# Shaping a nanobody against a Deinococcus DUF7669 domain-containing protein

Target, the DUF7669 domain-containing protein: MTCREEILVVARILSRQHADNTFSIQDIVAAMRARGTTHLDTTIRRHVSTQMCVNAAGPEAGKYKDLERVSRGRFRLL

Starting nanobody, numbered sequentially along its chain: QVQLQESGGGLVQAGGSLRLSCAASGSIDSIEDAGWYRQAPGKQREFVAISAGKNILYAGSVKGRFTISRDNAKNTVYLQMNSLEPEDTAVYYCNVQVRRGVYWGQGTQVTVSA

Every structure and outcome here is a computer's prediction, and none is a laboratory measurement.

## The CDR2 loop

Problem: Is predicted binding worse or better if we change binder leucine 57 to phenylalanine?

Solution: Worse. Leu57 rests against target Val9 and Arg35, whereas this candidate has no reliable placement on the target, leaving no contacts to explain the loss. Leucine stays.

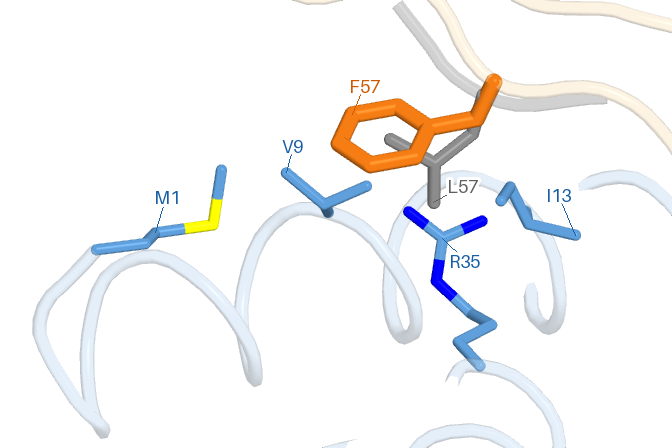
Leucine 57 to phenylalanine, with the old side chain gray, the new one orange, and target Met1, Val9, Ile13 and Arg35 blue. In every panel, a dashed line is a polar contact in that particular model; the text follows the consensus of the predictions, so the two can differ.

Problem: Would changing binder asparagine 55 to tyrosine make binding weaker or stronger than in the best design so far?

Solution: Stronger, by prediction. Asn55 touches only target Met1. Tyrosine keeps that contact and also lies against target Glu5, hydrogen bonding to it. Its long ring probably carries the hydroxyl to a partner that asparagine cannot reach. The edit is kept.

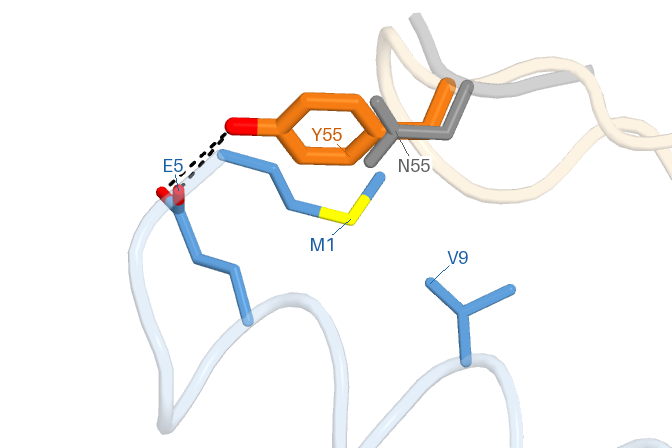
Asparagine 55 to tyrosine, with target Met1, Glu5 and Val9.

Problem: Does the binder gain or lose predicted affinity on changing tyrosine 55 to valine?

Solution: It loses a great deal, and no convincing complex emerges. Valine is short and has no hydroxyl, so it presumably cannot span target Met1 and Glu5 as tyrosine does. Tyr55 stays.

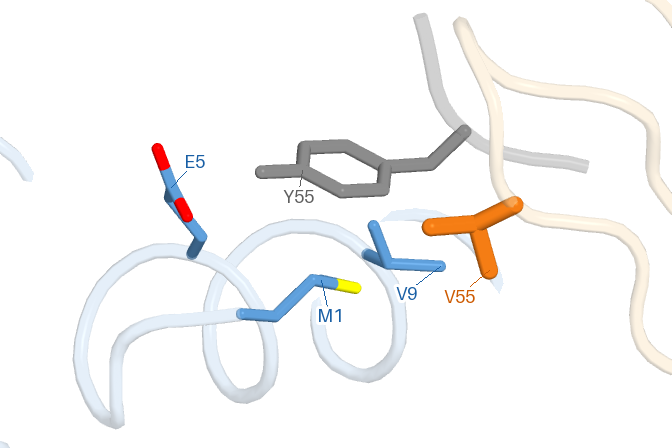
Tyrosine 55 to valine, beside target Met1, Glu5 and Val9.

Problem: With Tyr55 in the binder, is changing leucine 57 to phenylalanine worth a synthesis if we want tighter binding?

Solution: Likely yes, as predicted binding improves. The ring keeps leucine's contacts with target Val9 and Arg35 and adds Met1 and Ile13, while binder Ala52 now meets target Val9. Only Tyr55 distinguishes this candidate from the first, so the edit's value depends on that neighbor, which perhaps steadies the loop. Phe57 is carried forward.

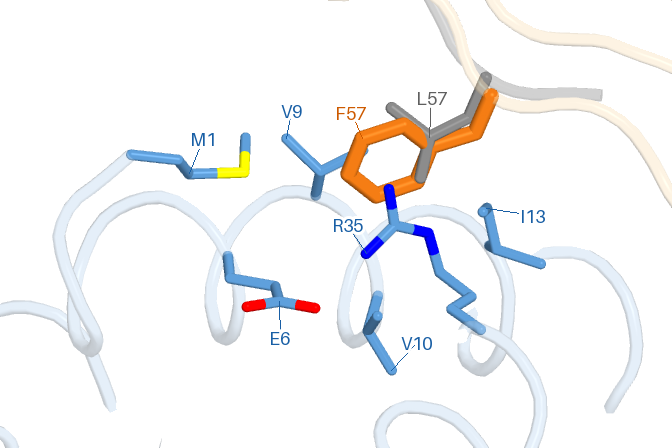
Leucine 57 to phenylalanine, among target Met1, Glu6, Val9, Val10, Ile13 and Arg35.

Problem: Is modelled binding worse or better after changing binder alanine 52 to valine?

Solution: Worse. Valine still touches target Val9, and both it and binder Asp33 gain packing against target Arg12. However, binder Phe57 loses target Ile13, and binder Arg45 loses its hydrogen bond to the backbone of target Arg16. The extra bulk may shift the whole nanobody. Alanine remains.

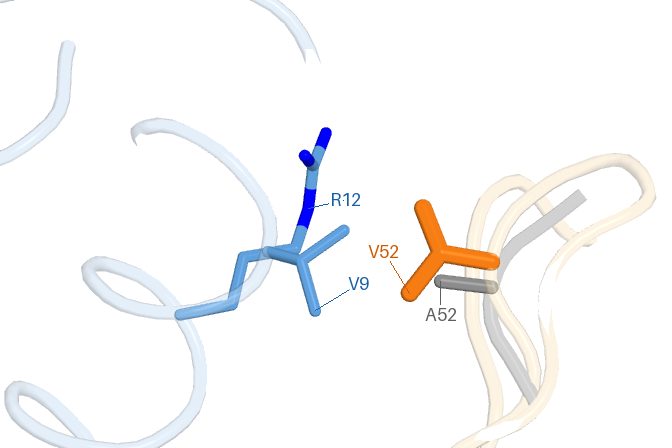
Alanine 52 to valine, with target Val9 and Arg12.

## Around target Arg12 and Arg16

Problem: Would changing binder aspartate 33 to asparagine, in CDR1, weaken or strengthen binding?

Solution: It is predicted to weaken it greatly. Asp33 forms salt bridges with target Arg12 and Arg16, while the candidate cannot be placed with confidence. Asparagine is nearly the same size but neutral, which suggests that the charge matters. Aspartate is retained.

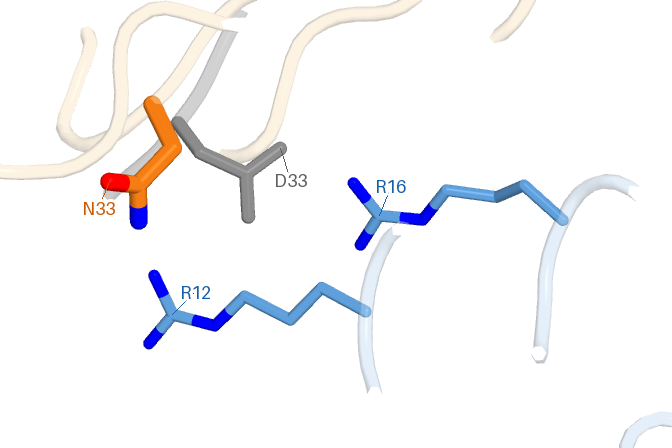
Aspartate 33 to asparagine, overlaid on the earlier design's pose, with target Arg12 and Arg16.

Problem: Does predicted affinity rise or fall on changing binder asparagine 95 to aspartate, in CDR3?

Solution: It falls sharply, and the bound arrangement becomes uncertain. Asn95 hydrogen bonds to target Arg16, and aspartate should suit an arginine, so the contacts do not explain this. One possibility is that a charge is costly in a sheltered spot. Asparagine stays.

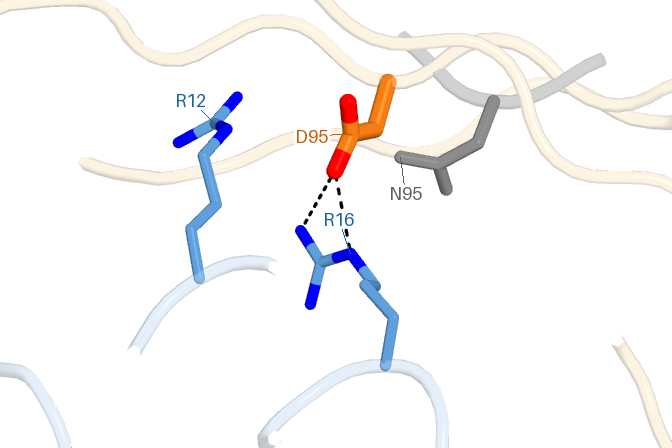
Asparagine 95 to aspartate, near target Arg12 and Arg16.

## CDR2 and the target's N-terminal helix

Problem: For tighter binding, should we synthesize the candidate that changes binder tyrosine 55 to serine?

Solution: No, it is expected to bind far worse, and it lacks a dependable fit. Serine keeps a hydroxyl, but probably holds it too far from target Glu5, and offers no ring to target Met1. Tyrosine remains.

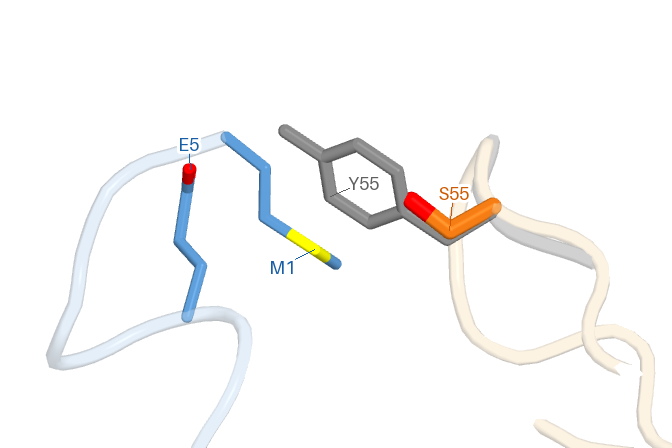
Tyrosine 55 to serine, superimposed on the earlier design's pose, with target Met1 and Glu5.

Problem: Is predicted binding worse or better if we change binder phenylalanine 57 to isoleucine?

Solution: Far worse. Isoleucine retains target Val9 and Arg35 but gives up Met1 and Ile13. Binder Val102 gains contact with target Arg16, while binder Arg45 loses its hydrogen bond to that residue's backbone. Being hydrophobic seems insufficient without the ring's breadth. Phe57 stays.

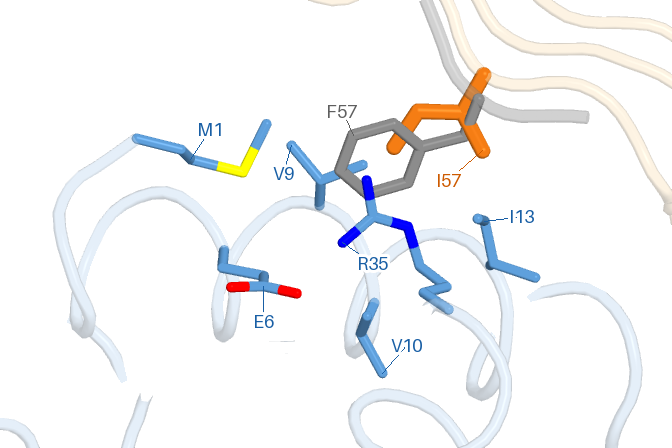
Phenylalanine 57 to isoleucine, with target Met1, Glu6, Val9, Val10, Ile13 and Arg35.

Problem: Would the nanobody bind more weakly or more strongly on changing its phenylalanine 57 to tyrosine?

Solution: Much more weakly, the prediction says, with no trustworthy placement. The only addition is a hydroxyl. Phe57 nestles among target Met1, Val9, Ile13 and Arg35, a largely nonpolar patch that may lack room or a well-placed partner for that group. The edit is dropped.

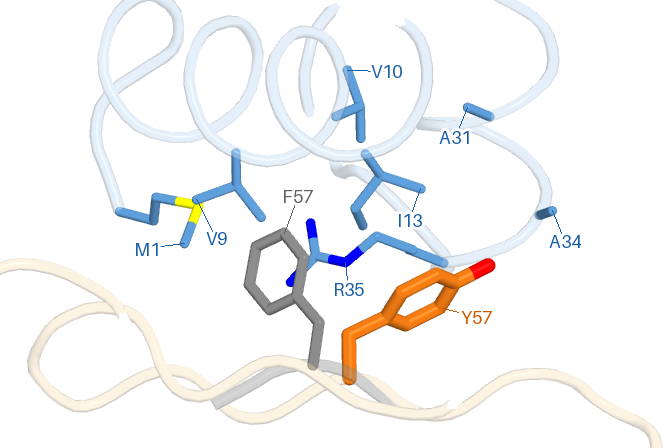
Phenylalanine 57 to tyrosine, with target Met1, Val9, Val10, Ile13, Ala31, Ala34 and Arg35.

Problem: Is affinity gained or lost by changing binder tyrosine 55 to arginine?

Solution: A large loss is predicted. Arginine could in principle pair with target Glu5, yet no clear binding mode appears. A flexible charged chain seems a poor substitute for a ring lying against target Met1 and Glu5. Tyrosine is kept.

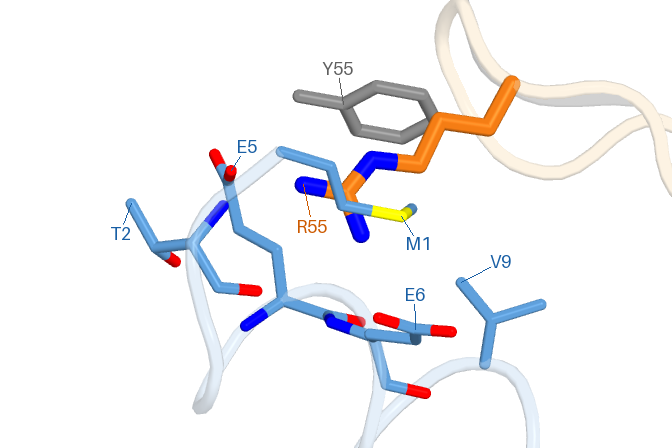
Tyrosine 55 to arginine, overlaid on the earlier design's pose, with target Met1, Thr2, Glu5, Glu6 and Val9.

Problem: Is the candidate changing binder phenylalanine 57 to serine worth making for a tighter grip?

Solution: No, its computed binding is far worse and its position on the target is unresolved. Small, polar serine presumably leaves bare the surface that phenylalanine covers on target Met1, Val9, Ile13 and Arg35. Phe57 remains.

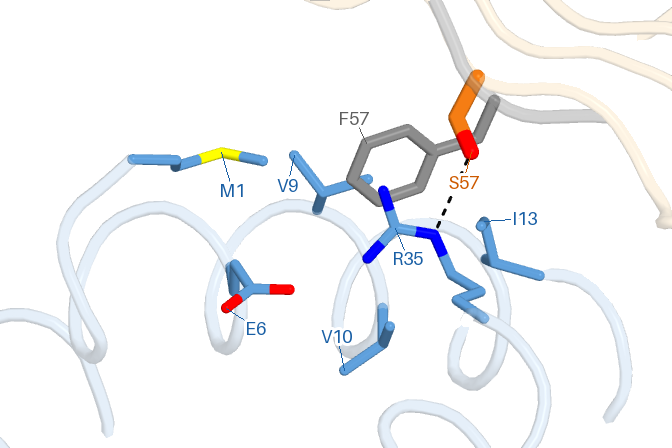
Phenylalanine 57 to serine, among target Met1, Glu6, Val9, Val10, Ile13 and Arg35.

Problem: Does modelled binding get worse or better on changing binder isoleucine 50 to lysine?

Solution: Much worse, with no credible complex. Ile50 makes a hydrophobic contact with target Ile13. Lysine probably buries a positive charge there, uncomfortably near target Arg12 and Arg16. Isoleucine stays.

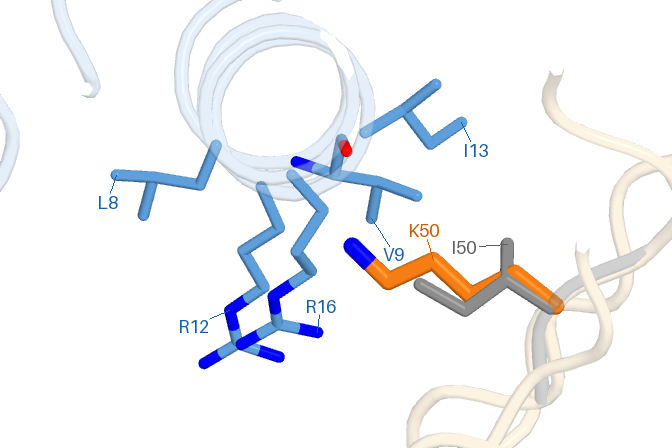
Isoleucine 50 to lysine, set on the earlier design's pose, with target Leu8, Val9, Arg12, Ile13 and Arg16.

## The CDR3 loop

Problem: Would changing binder glycine 101 to arginine give weaker or stronger binding than the best design so far?

Solution: Far stronger, by prediction. Neither residue touches the target consistently, so direct contact does not explain it. Elsewhere, binder Tyr37 gains a hydrogen bond to the backbone of target Ile13, the backbone of binder Phe47 gains one to target Gln17, and binder Phe57 reaches target Glu6. Replacing flexible glycine may settle CDR3 and help seat the nanobody. Arg101 joins Tyr55 and Phe57.

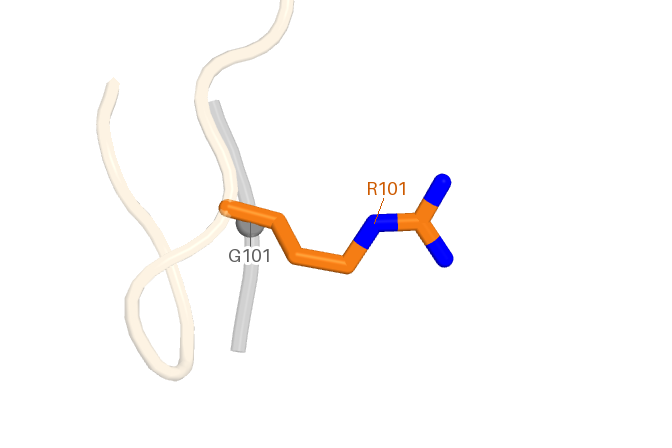
Glycine 101 to arginine, with no target residue near enough to draw.

## The CDR2 face

Problem: With Arg101 present, does the binder gain or lose predicted affinity on changing tyrosine 55 to arginine?

Solution: It again loses heavily. Tyr55 now lies against target Met1, Glu5 and Val9 and hydrogen bonds to Glu5. Arginine keeps only Met1, forming no salt bridge, and binder Phe57 loses target Glu6. Opposite charges apparently help little without suitable geometry. Tyrosine stays.

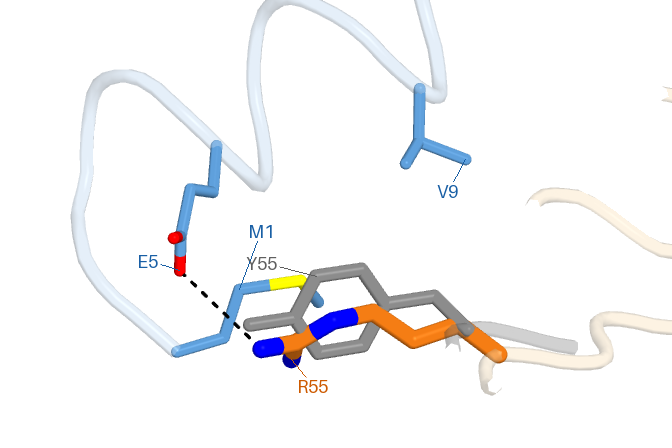
Tyrosine 55 to arginine, beside target Met1, Glu5 and Val9.

Problem: If tighter binding is the goal, does changing binder isoleucine 50 to glycine merit synthesis?

Solution: No, binding is expected to be far worse, and the candidate finds no well-defined seat. Ile50 now touches target Arg12 and Ile13, so removing its side chain probably leaves a gap and may loosen the binder's backbone. Isoleucine is retained.

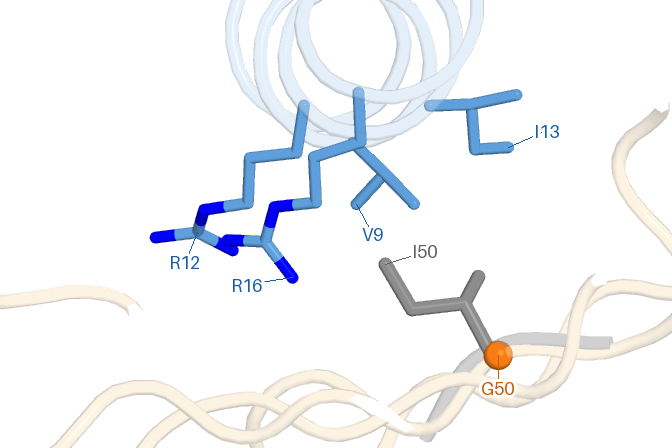
Isoleucine 50 to glycine, overlaid on the earlier design's pose, with target Val9, Arg12, Ile13 and Arg16.

## The whole interface

The best design overall combines asparagine 55 to tyrosine, leucine 57 to phenylalanine and glycine 101 to arginine. It is predicted to bind far better than the starting nanobody, through a confidently modelled interface.

Final nanobody: QVQLQESGGGLVQAGGSLRLSCAASGSIDSIEDAGWYRQAPGKQREFVAISAGKYIFYAGSVKGRFTISRDNAKNTVYLQMNSLEPEDTAVYYCNVQVRRRVYWGQGTQVTVSA

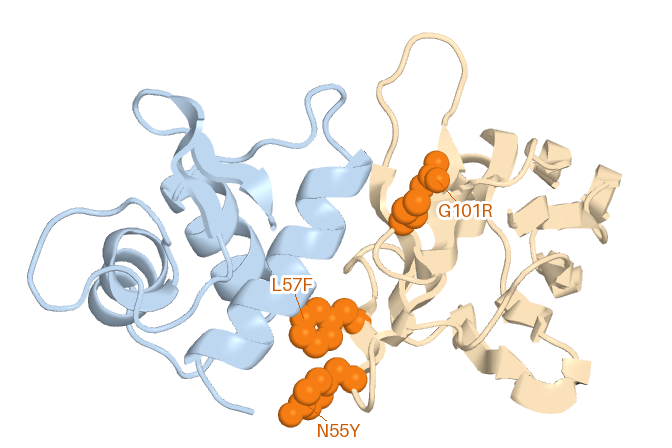
The final complex, with the target pale blue, the binder pale orange and side chains that differ from the start as orange spheres.

What does this target want from a binder? The predictions favor a closely fitted, largely hydrophobic CDR2 over target Met1, Val9 and Ile13. In the binder, that means isoleucine at 50, small alanine at 52, tyrosine at 55 to reach target Glu5, and, given that tyrosine, phenylalanine at 57.

They also favor a negative charge at binder position 33, facing target Arg12 and Arg16, and a neutral hydrogen-bonding amide at 95. Binder Tyr37, Arg45, Gln97, Val102 and Trp104 surround target Arg16 too, though no edit tests them. At binder position 101, arginine is favored over glycine, apparently for indirect reasons.

The predictions argue against removing either CDR2 ring, adding a hydroxyl at 57, enlarging 52, charging or emptying 50, neutralizing 33, or making 95 acidic. They also favor revisiting a rejected edit once a neighbor has changed.